# Designing a minibinder for the response regulator receiver from Saccharophagus degradans

Target sequence: MYTIPDVTQPSAGPIPILIAEDDDDDRLLMQHVFERVFSLSRMHFVEDGQEVLDYLMGQGAYAESSLLEPKLIILDLNMPIISGKDVLLALKANAKYCHIPVVIYSTSDAKADIRWCYTNGAAGYIVKPASIQAMETALMTLGVYWGDLVRLP

Starting binder: MFEKIVKLVRELFPDYEVIPKLYHKTEEDEKGIKPYEKLSILIANEKGPLLITVKKSEDGIEIEVRQ

Predicted structure:
């Protein structure tokens, strides 16, 4: 008899997560959902691709900050200044950061975008649902998978 | 105005978690870069979320509701 784990349980411990999302309302919903699912998670939100790189490298606004290296990066493709695709390439080309799983969370459902992201090292690709209720469900599922089910590096 | 809107929403949804956030932003149009304010109110309980967004700029007030 094989039993399936109960995936509704909260995460066992804190997971430093970097989230890159330029839409204010999507960030607000993500924070609300993840705080309920990841009860002990450490989340940091940035609003563009340059901020992702600055956060990881301790540059710009983060130059004198003591920051935890994220165990997971959630990344929107459509961001100002530096796109999510450019961020993914930069992260996966850098030996210091290439081990960090990058999950794409984007409005694009284009097959070319999905294939491109997986080819270039994305750990997952989630198309943003149209309704707030469906977005909440998707974010809860994402949180359970990455926070509870899998092992992070 | 935004404080009154939040108070009204809390009174209308007394059994809900009401999470307001105020943003100060800029946008560009044909006349240049102009400021605006946006109040986002997430209203949530076990039945699911509702989002109310109030944008205030020199062009007026815009309200959007998402569910």
């Amino acid at each position: 008899m094989y039993t399936i784990p109960d995936v509704t349980q909260p995460s066992a411990g804190p997971i430093p997560i970097l989230i890159a999302e330029d839409d204010d309302d999507d960030r607000l919903l993500m924070q609300h959902v993840f705080e309920r699912v990841f009860s002990l998670s450490r989340m940091h939100f940035v609003e563009d691709g340059q901020e992702v790189l600055d956060y990881l490298m301790g540059q710009g606004a983060y130059a004198e900050s003591s920051l935890l290296e994220p165990k997971l990066i959630i990344l929107d493709l459509n961001m100002p200044i530096i796109s999510g695709k450019d961020v993914l390439l930069a992260l996966k080309a850098n030996a210091k950061y290439c081990h960090i799983p990058v999950v794409i969370y984007s409005t694009s459902d284009a097959k070319a975008d999905i294939r491109w992201c997986y080819t270039n090292g994305a750990a997952g690709y989630i198309v943003k649902p149209a309704s707030i209720q469906a977005m909440e469900t998707a974010l809860m599922t994402l949180g359970v998978y990455w926070g509870d089910l899998v092992r992070l590096p | 105005m935004f404080e009154k809107i939040v108070k009204l929403v809390r009174e209308l949804f007394p059994d809900y978690e009401v999470i307001p956030k105020l943003y100060h932003k800029t946008e560009e149009d044909e006349k240049g870069i102009k400021p605006y304010e946006k109040l986002s109110i997430l209203i949530a309980n076990e039945k699911g979320p509702l989002l109310i967004t109030v944008k205030k700029s020199e062009d007026g007030i815009e309200i959007e509701v998402r569910q």

All structures and binding outcomes here were computed, and none was tested by experiment.

## Round 1: alanine in place of Pro49, phenylalanine in place of Leu51, isoleucine in place of Thr53

These replacements in the binder's third strand gave a better predicted binder than the starting baseline, and became the new baseline. Leu51 had reached only target Asp25, whereas Phe51 also packed against Leu28, Leu29 and Ile132. Ala49 touched less than proline had, and Ile53 traded a hydrogen bond to target Asp25 for packing. Binder Arg66 gained salt bridges to target Asp23 and Asp26. The ring plausibly helped by covering hydrophobic surface, though no replacement was tested alone.

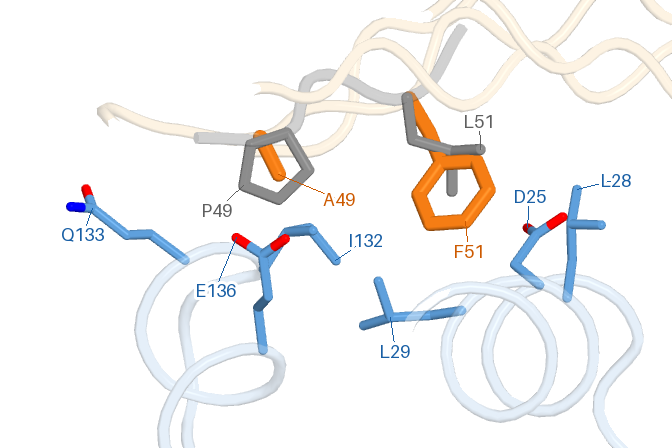
Phenylalanine in place of Leu51 and alanine in place of Pro49 near target Leu28, Leu29 and Ile132, with old side chains gray, new ones orange and target residues blue. Throughout, dashed lines are the polar contacts of just the one model drawn; a bond that most other predictions lack is treated as absent in the text.

## Round 2: aspartate in place of Glu46, glutamate in place of Gly48, glutamate in place of Asp59

Following these replacements, predicted binding was reduced, and the baseline stayed. Binder Asp46 and Glu48 only grazed the target, and position 59 made no lasting contact before or after. The contacts offered no clear explanation.

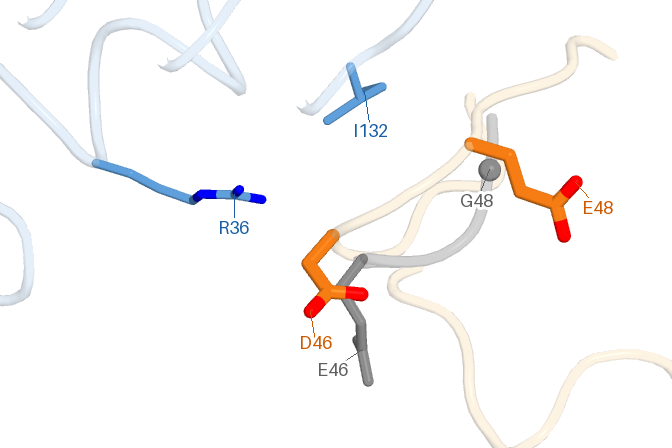
Glutamate in place of Gly48 and aspartate in place of Glu46 near target Arg36 and Ile132, with the old binder laid onto the new pose.

## Round 3: glutamate in place of Gly48, leucine in place of Phe51

The complex was predicted to form less readily, so neither replacement was kept. Binder Leu51 lost the ring's contacts with target Leu28 and Leu29, and binder Arg66 lost its bridges to Asp23 and Asp26. Thinner hydrophobic packing was a likely cost, although Glu48, only brushing the target, had now featured in two setbacks.

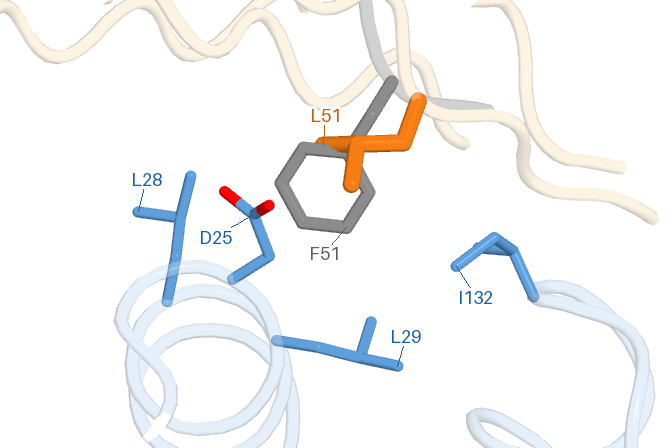
Leucine in place of Phe51, with target Asp25, Leu28, Leu29 and Ile132.

## Round 4: histidine in place of Leu42, lysine in place of Phe51

Predicted affinity fell sharply relative to the baseline, which was retained. No reliable bound arrangement emerged. Binder Leu42 and Phe51 had together covered target Leu28, Leu29, His32 and Ile132, and polar or charged side chains probably suited this largely greasy patch poorly.

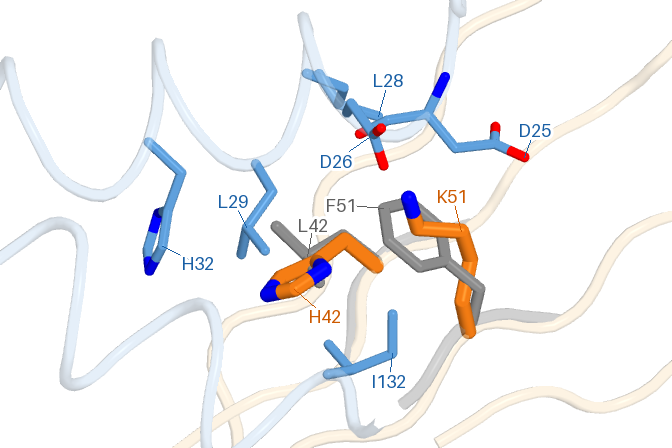
Lysine in place of Phe51 and histidine in place of Leu42, laid onto the earlier pose near target Leu28, Leu29, His32 and Ile132.

## Round 5: glutamate in place of Lys4, phenylalanine in place of Leu50

Tighter binding was computed for this pair, which became the baseline. Binder position 4, in the helix, had no stable target contact either way, and Phe50 skimmed target Ile132 just as leucine had. The contacts did not explain the gain, which may have arisen within the binder's own fold.

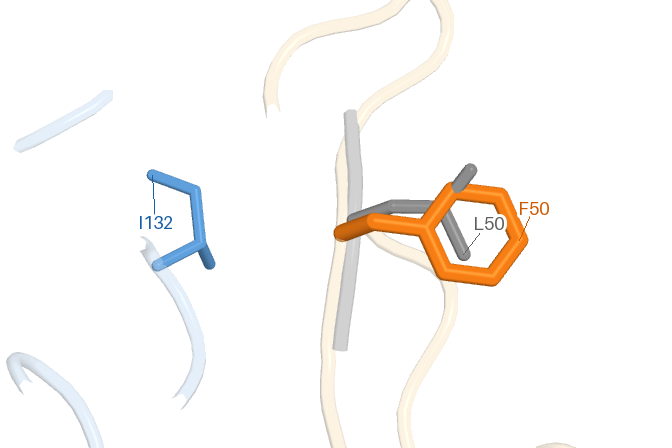
Phenylalanine in place of Leu50, with target Ile132.

## Round 6: aspartate in place of Ser40, threonine in place of Gln67

This pair gave a much worse predicted binder and was dropped. Binder Ser40 had hydrogen-bonded to target Asp25, whereas Asp40 set a negative charge beside both Asp24 and Asp25. Binder Tyr23 also lost its hydrogen bond to the target backbone. Repulsion probably outweighed the new backbone hydrogen bond between binder Thr67 and target Ile132.

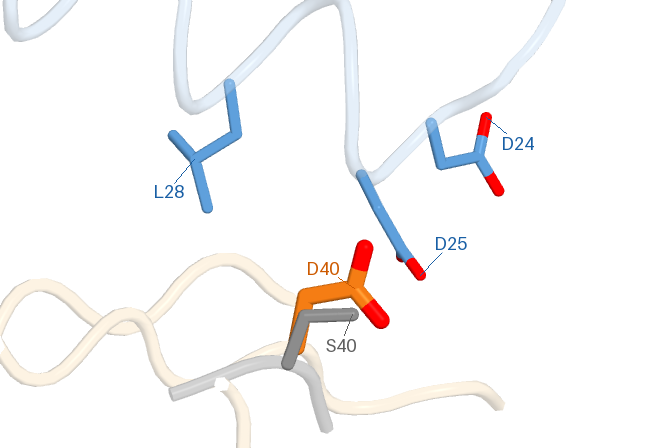
Aspartate in place of Ser40, with target Asp24, Asp25 and Leu28.

## Round 7: threonine in place of Ala44, aspartate in place of Glu46

Following these replacements, predicted binding was enhanced, and both entered the baseline. Binder Ala44 had scarcely reached target His32, but Thr44 packed against it and hydrogen-bonded to Glu136, as suits a side chain bearing both a methyl and a hydroxyl. Binder Gln67 gained a backbone hydrogen bond to target Ile132. Asp46 merely brushed target Gln133, making threonine the likelier contributor.

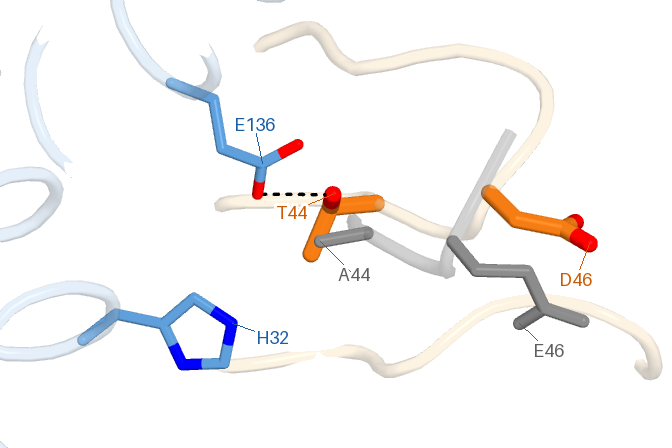
Threonine in place of Ala44 and aspartate in place of Glu46, with target His32 and Glu136.

## Round 8: valine in place of Thr44, threonine in place of Phe50

The complex was expected to form less readily, and the baseline stood. Binder Val44, shaped like threonine but lacking its hydroxyl, kept the packing on target His32 and lost the bond to Glu136. That suggested the hydroxyl mattered, but binder Thr50 also withdrew from target Ile132, and binder Arg66 lost a salt bridge to Asp25.

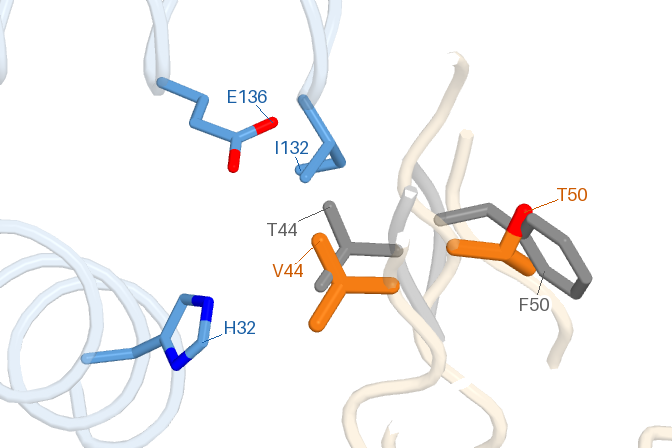
Valine in place of Thr44 and threonine in place of Phe50, with target His32, Ile132 and Glu136.

## Round 9: arginine in place of Lys21, leucine in place of Tyr23

Modelled affinity decreased against the baseline, so the pair was discarded. On the binder's first strand, Arg21 kept lysine's packing on target Leu28 and added a hydrogen bond to Gln31. Leu23 still lay against target Asp24 but had no hydroxyl to bond with its backbone, perhaps the greater effect.

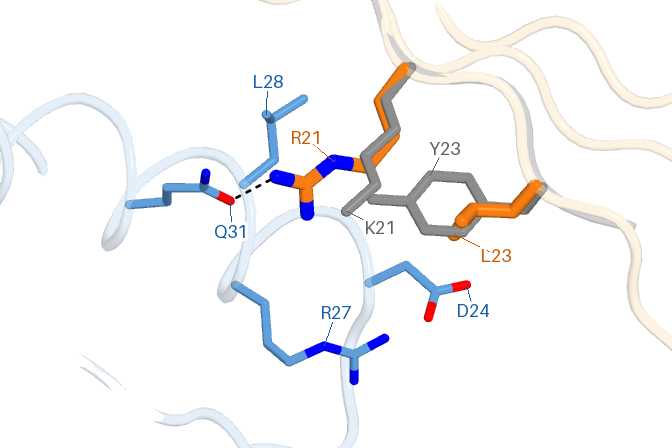
Arginine in place of Lys21 and leucine in place of Tyr23, with target Asp24, Leu28 and Gln31.

## Round 10: lysine in place of Ala49, leucine in place of Phe50, leucine in place of Phe51

Much weaker binding was computed, and the baseline was unchanged. Binder Lys49 formed a salt bridge with target Glu136, but Thr44 lost its bond to that residue and Lys47 its backbone bond to target Gln133. Binder Leu51 gave up target Leu28 and Ile132, while Leu50 remained peripheral. The new charge pair apparently could not repay these losses.

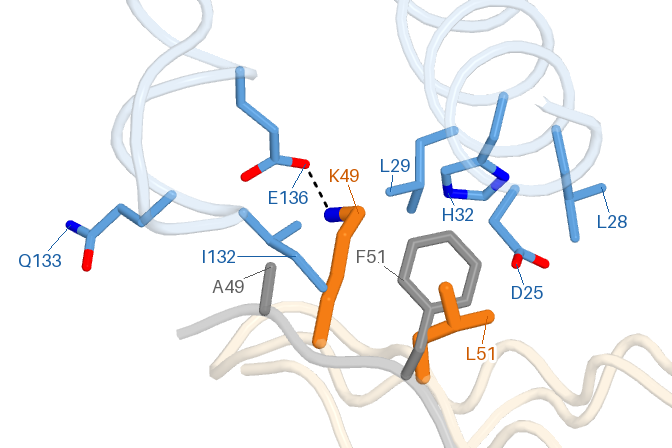
Lysine in place of Ala49 and leucine in place of Phe51, with target Leu28, His32, Ile132 and Glu136.

## Round 11: tyrosine in place of Lys38, tyrosine in place of Gly48

These replacements made a far worse predicted binder and were not kept. Binder Lys38 had formed salt bridges with target Asp24 and Asp25, whereas neutral Tyr38 only packed on and hydrogen-bonded to Asp25. Tyr48 made little contact, and the binder's hydrogen bonds to target Gln133 and Glu136 disappeared. Both lost charge and added bulk may have hurt.

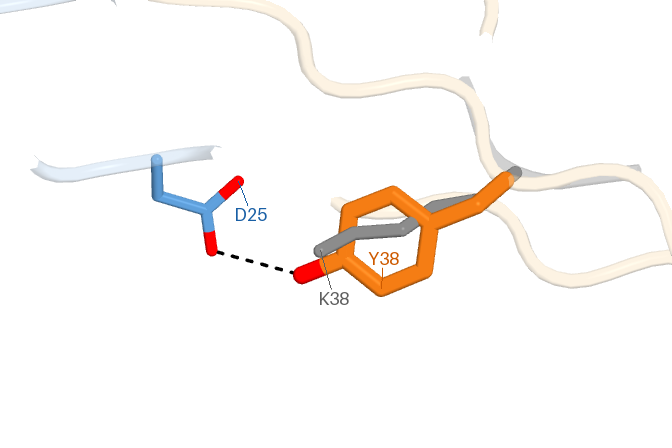
Tyrosine in place of Lys38 near target Asp25, with the old binder laid onto the new pose.

## Round 12: serine in place of Lys47, tyrosine in place of Phe51, tyrosine in place of Arg66

Following these replacements, predicted binding was greatly reduced, and the baseline held. Binder Ser47 preserved the backbone bond to target Gln133, and Tyr51 kept the ring's packing while adding a hydrogen bond to the Asp25 backbone. Tyr66 hydrogen-bonded to target Asp25 but could not reproduce arginine's salt bridges to Asp23, Asp25 and Asp26, the most evident loss.

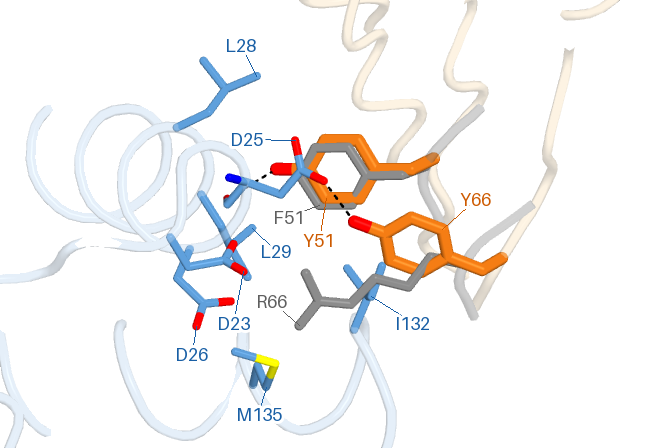
Tyrosine in place of both Phe51 and Arg66, with target Asp23, Asp25, Asp26, Leu28 and Ile132.

## Round 13: isoleucine in place of Tyr23, tyrosine in place of Leu42, histidine in place of Arg66

The complex was predicted to form far less readily, and the variant was set aside. Binder Tyr42 added contacts with target Leu28 and Glu136, but binder Thr44 and Phe51 lost packing, possibly through crowding. Ile23 lacked the bond to the target's Asp24 backbone, and His66, shorter and mostly neutral, made none of arginine's salt bridges.

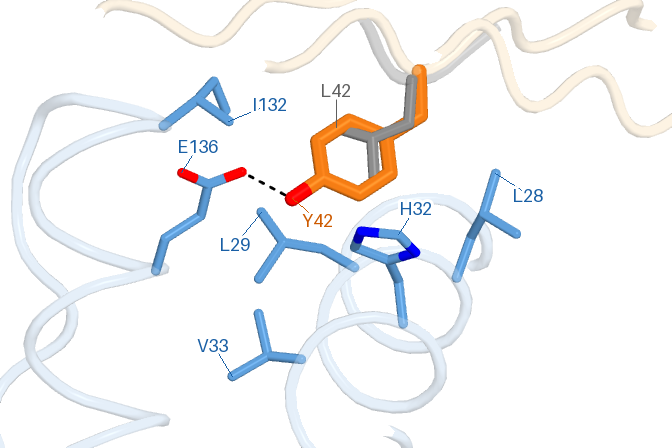
Tyrosine in place of Leu42, with target Leu28, Leu29, His32 and Glu136.

## Round 14: histidine in place of Lys21, arginine in place of Tyr23, phenylalanine in place of Lys47

Computed affinity dropped steeply from the baseline, which remained. Binder His21 and Phe47 preserved their predecessors' contacts. Arg23 exchanged tyrosine's hydrogen bond for salt bridges to target Asp24 and Glu47, but came close to the target's positive Arg27, which may have offset them. Binder Ile53 and Arg66 also lost interactions with target Asp25.

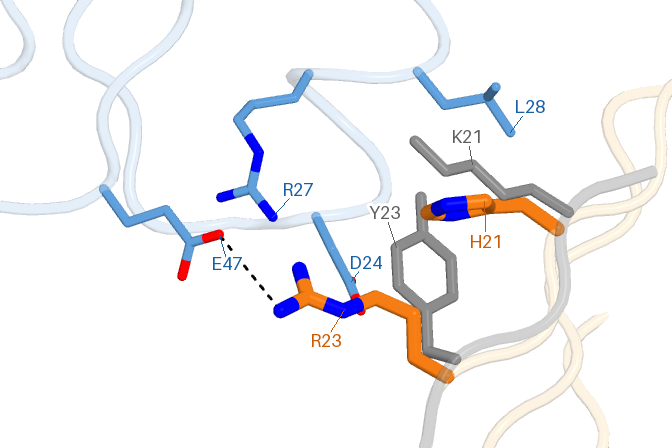
Arginine in place of Tyr23 and histidine in place of Lys21, with target Asp24, Arg27, Leu28 and Glu47.

## Round 15: phenylalanine in place of Leu42, arginine in place of Lys47

Weaker binding was computed, so the baseline stayed. Binder Phe42 kept leucine's contacts with target Leu29 and His32 and reached Ile132, while Arg47 kept the backbone bond to Gln133. The only evident loss was binder Arg66's bridge to target Asp25, so the cause remained uncertain.

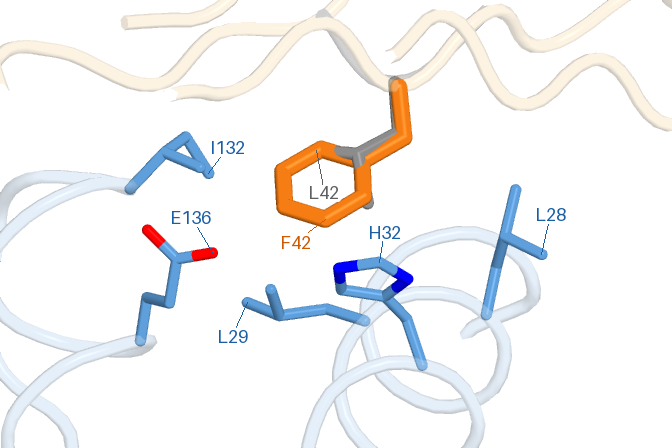
Phenylalanine in place of Leu42, with target Leu29, His32 and Ile132.

## Round 16: methionine in place of Tyr23, isoleucine in place of Asp46

This pair gave a worse predicted binder and was not adopted. Binder Ile46 lost a faint contact with target Gln133. Met23 packed on target Asp24 without bonding to its backbone, a loss shared by every replacement of Tyr23 and a plausible cost here.

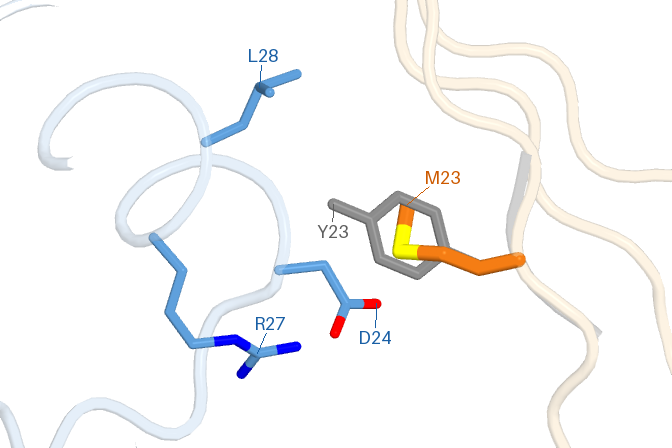
Methionine in place of Tyr23, with target Asp24, Arg27 and Leu28.

## Round 17: phenylalanine in place of Leu42, isoleucine in place of Phe50

Following these replacements, predicted binding was strongly reduced, and the baseline stood. Binder Phe42 added contacts with target Ile132 and Glu136, and Ile50 grazed Ile132 as before. Contacts did not account for the decline, though its greater size than in round 15 hinted that Phe50 mattered.

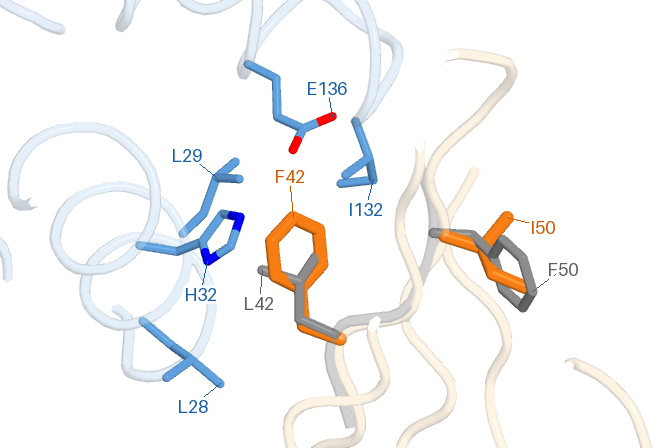
Phenylalanine in place of Leu42 and isoleucine in place of Phe50, with target Leu29, His32, Ile132 and Glu136.

## Round 18: leucine in place of Ile19, valine in place of Arg66

The complex was expected to form much less readily, and the pair was rejected. The binder adopted a different pose, with Leu19 leaving target His32 and Val66 lying against target Gln50 and Ile82. Losing arginine's attraction to the aspartate cluster may have removed an anchor.

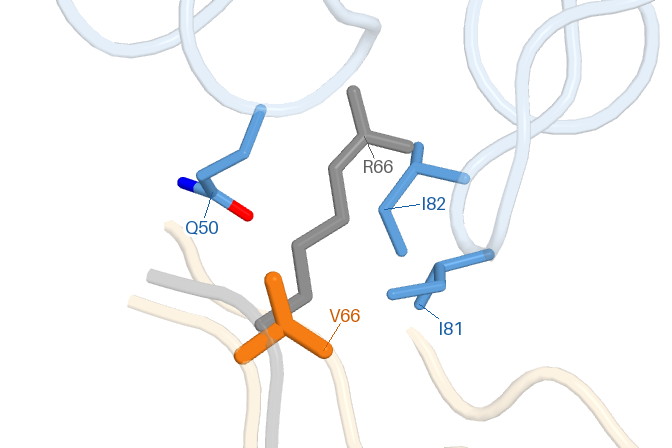
Valine in place of Arg66 near target Gln50, Ile81 and Ile82, with the old binder laid onto the new pose.

## Round 19: isoleucine in place of Glu17, serine in place of Leu42, phenylalanine in place of Gln67

Predicted affinity decreased sharply, leaving the baseline in place. No dependable pose was found. In the baseline, binder Glu17 had paired with target Arg36, Leu42 had covered Leu29 and His32, and Gln67 had bonded backbone to backbone with Ile132. Removing a salt bridge and central hydrophobic packing together was probably too much.

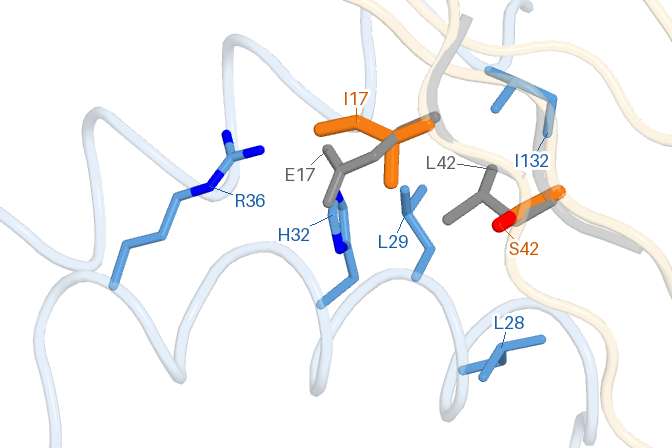
Serine in place of Leu42 and isoleucine in place of Glu17, laid onto the earlier pose near target Leu29, His32 and Arg36.

## The final design and what the target wants

The best design was the round 7 baseline, which carried the replacements from rounds 1, 5 and 7. It was predicted to bind far better than the start, with a confidently modelled interface.

Final binder: MFEEIVKLVRELFPDYEVIPKLYHKTEEDEKGIKPYEKLSILITNDKGAFFIIVKKSEDGIEIEVRQ

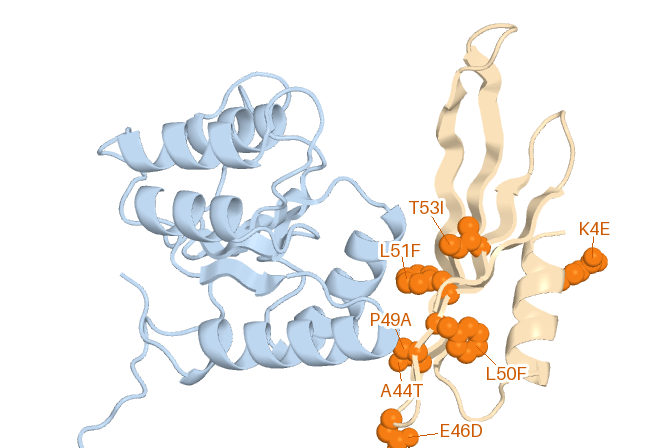
The final complex, with the target pale blue, the binder pale orange and side chains that differ from the start as orange spheres.

The predictions favored a hydrophobic center against target Leu28, Leu29, His32 and Ile132, supplied by binder Phe51 and Leu42 and flanked by Ile19 and a small Ala49. Against the target's Asp23 to Asp26 cluster, they favored positive charge from binder Lys38 and Arg66, with neutral hydroxyls from Ser40 and Tyr23. Binder Thr44 suited target His32 and Glu136, and Phe50 was preferred for reasons the contacts left open.

Designs fared worse in the predictions when they put acid beside the aspartates, removed the charges at binder positions 38 or 66, shrank Phe51, enlarged Gly48, or made position 42 polar or aromatic. Because replacements always came in groups, these preferences were inferences, but added contacts repeatedly failed to make up for lost salt bridges, hydrogen bonds or central packing.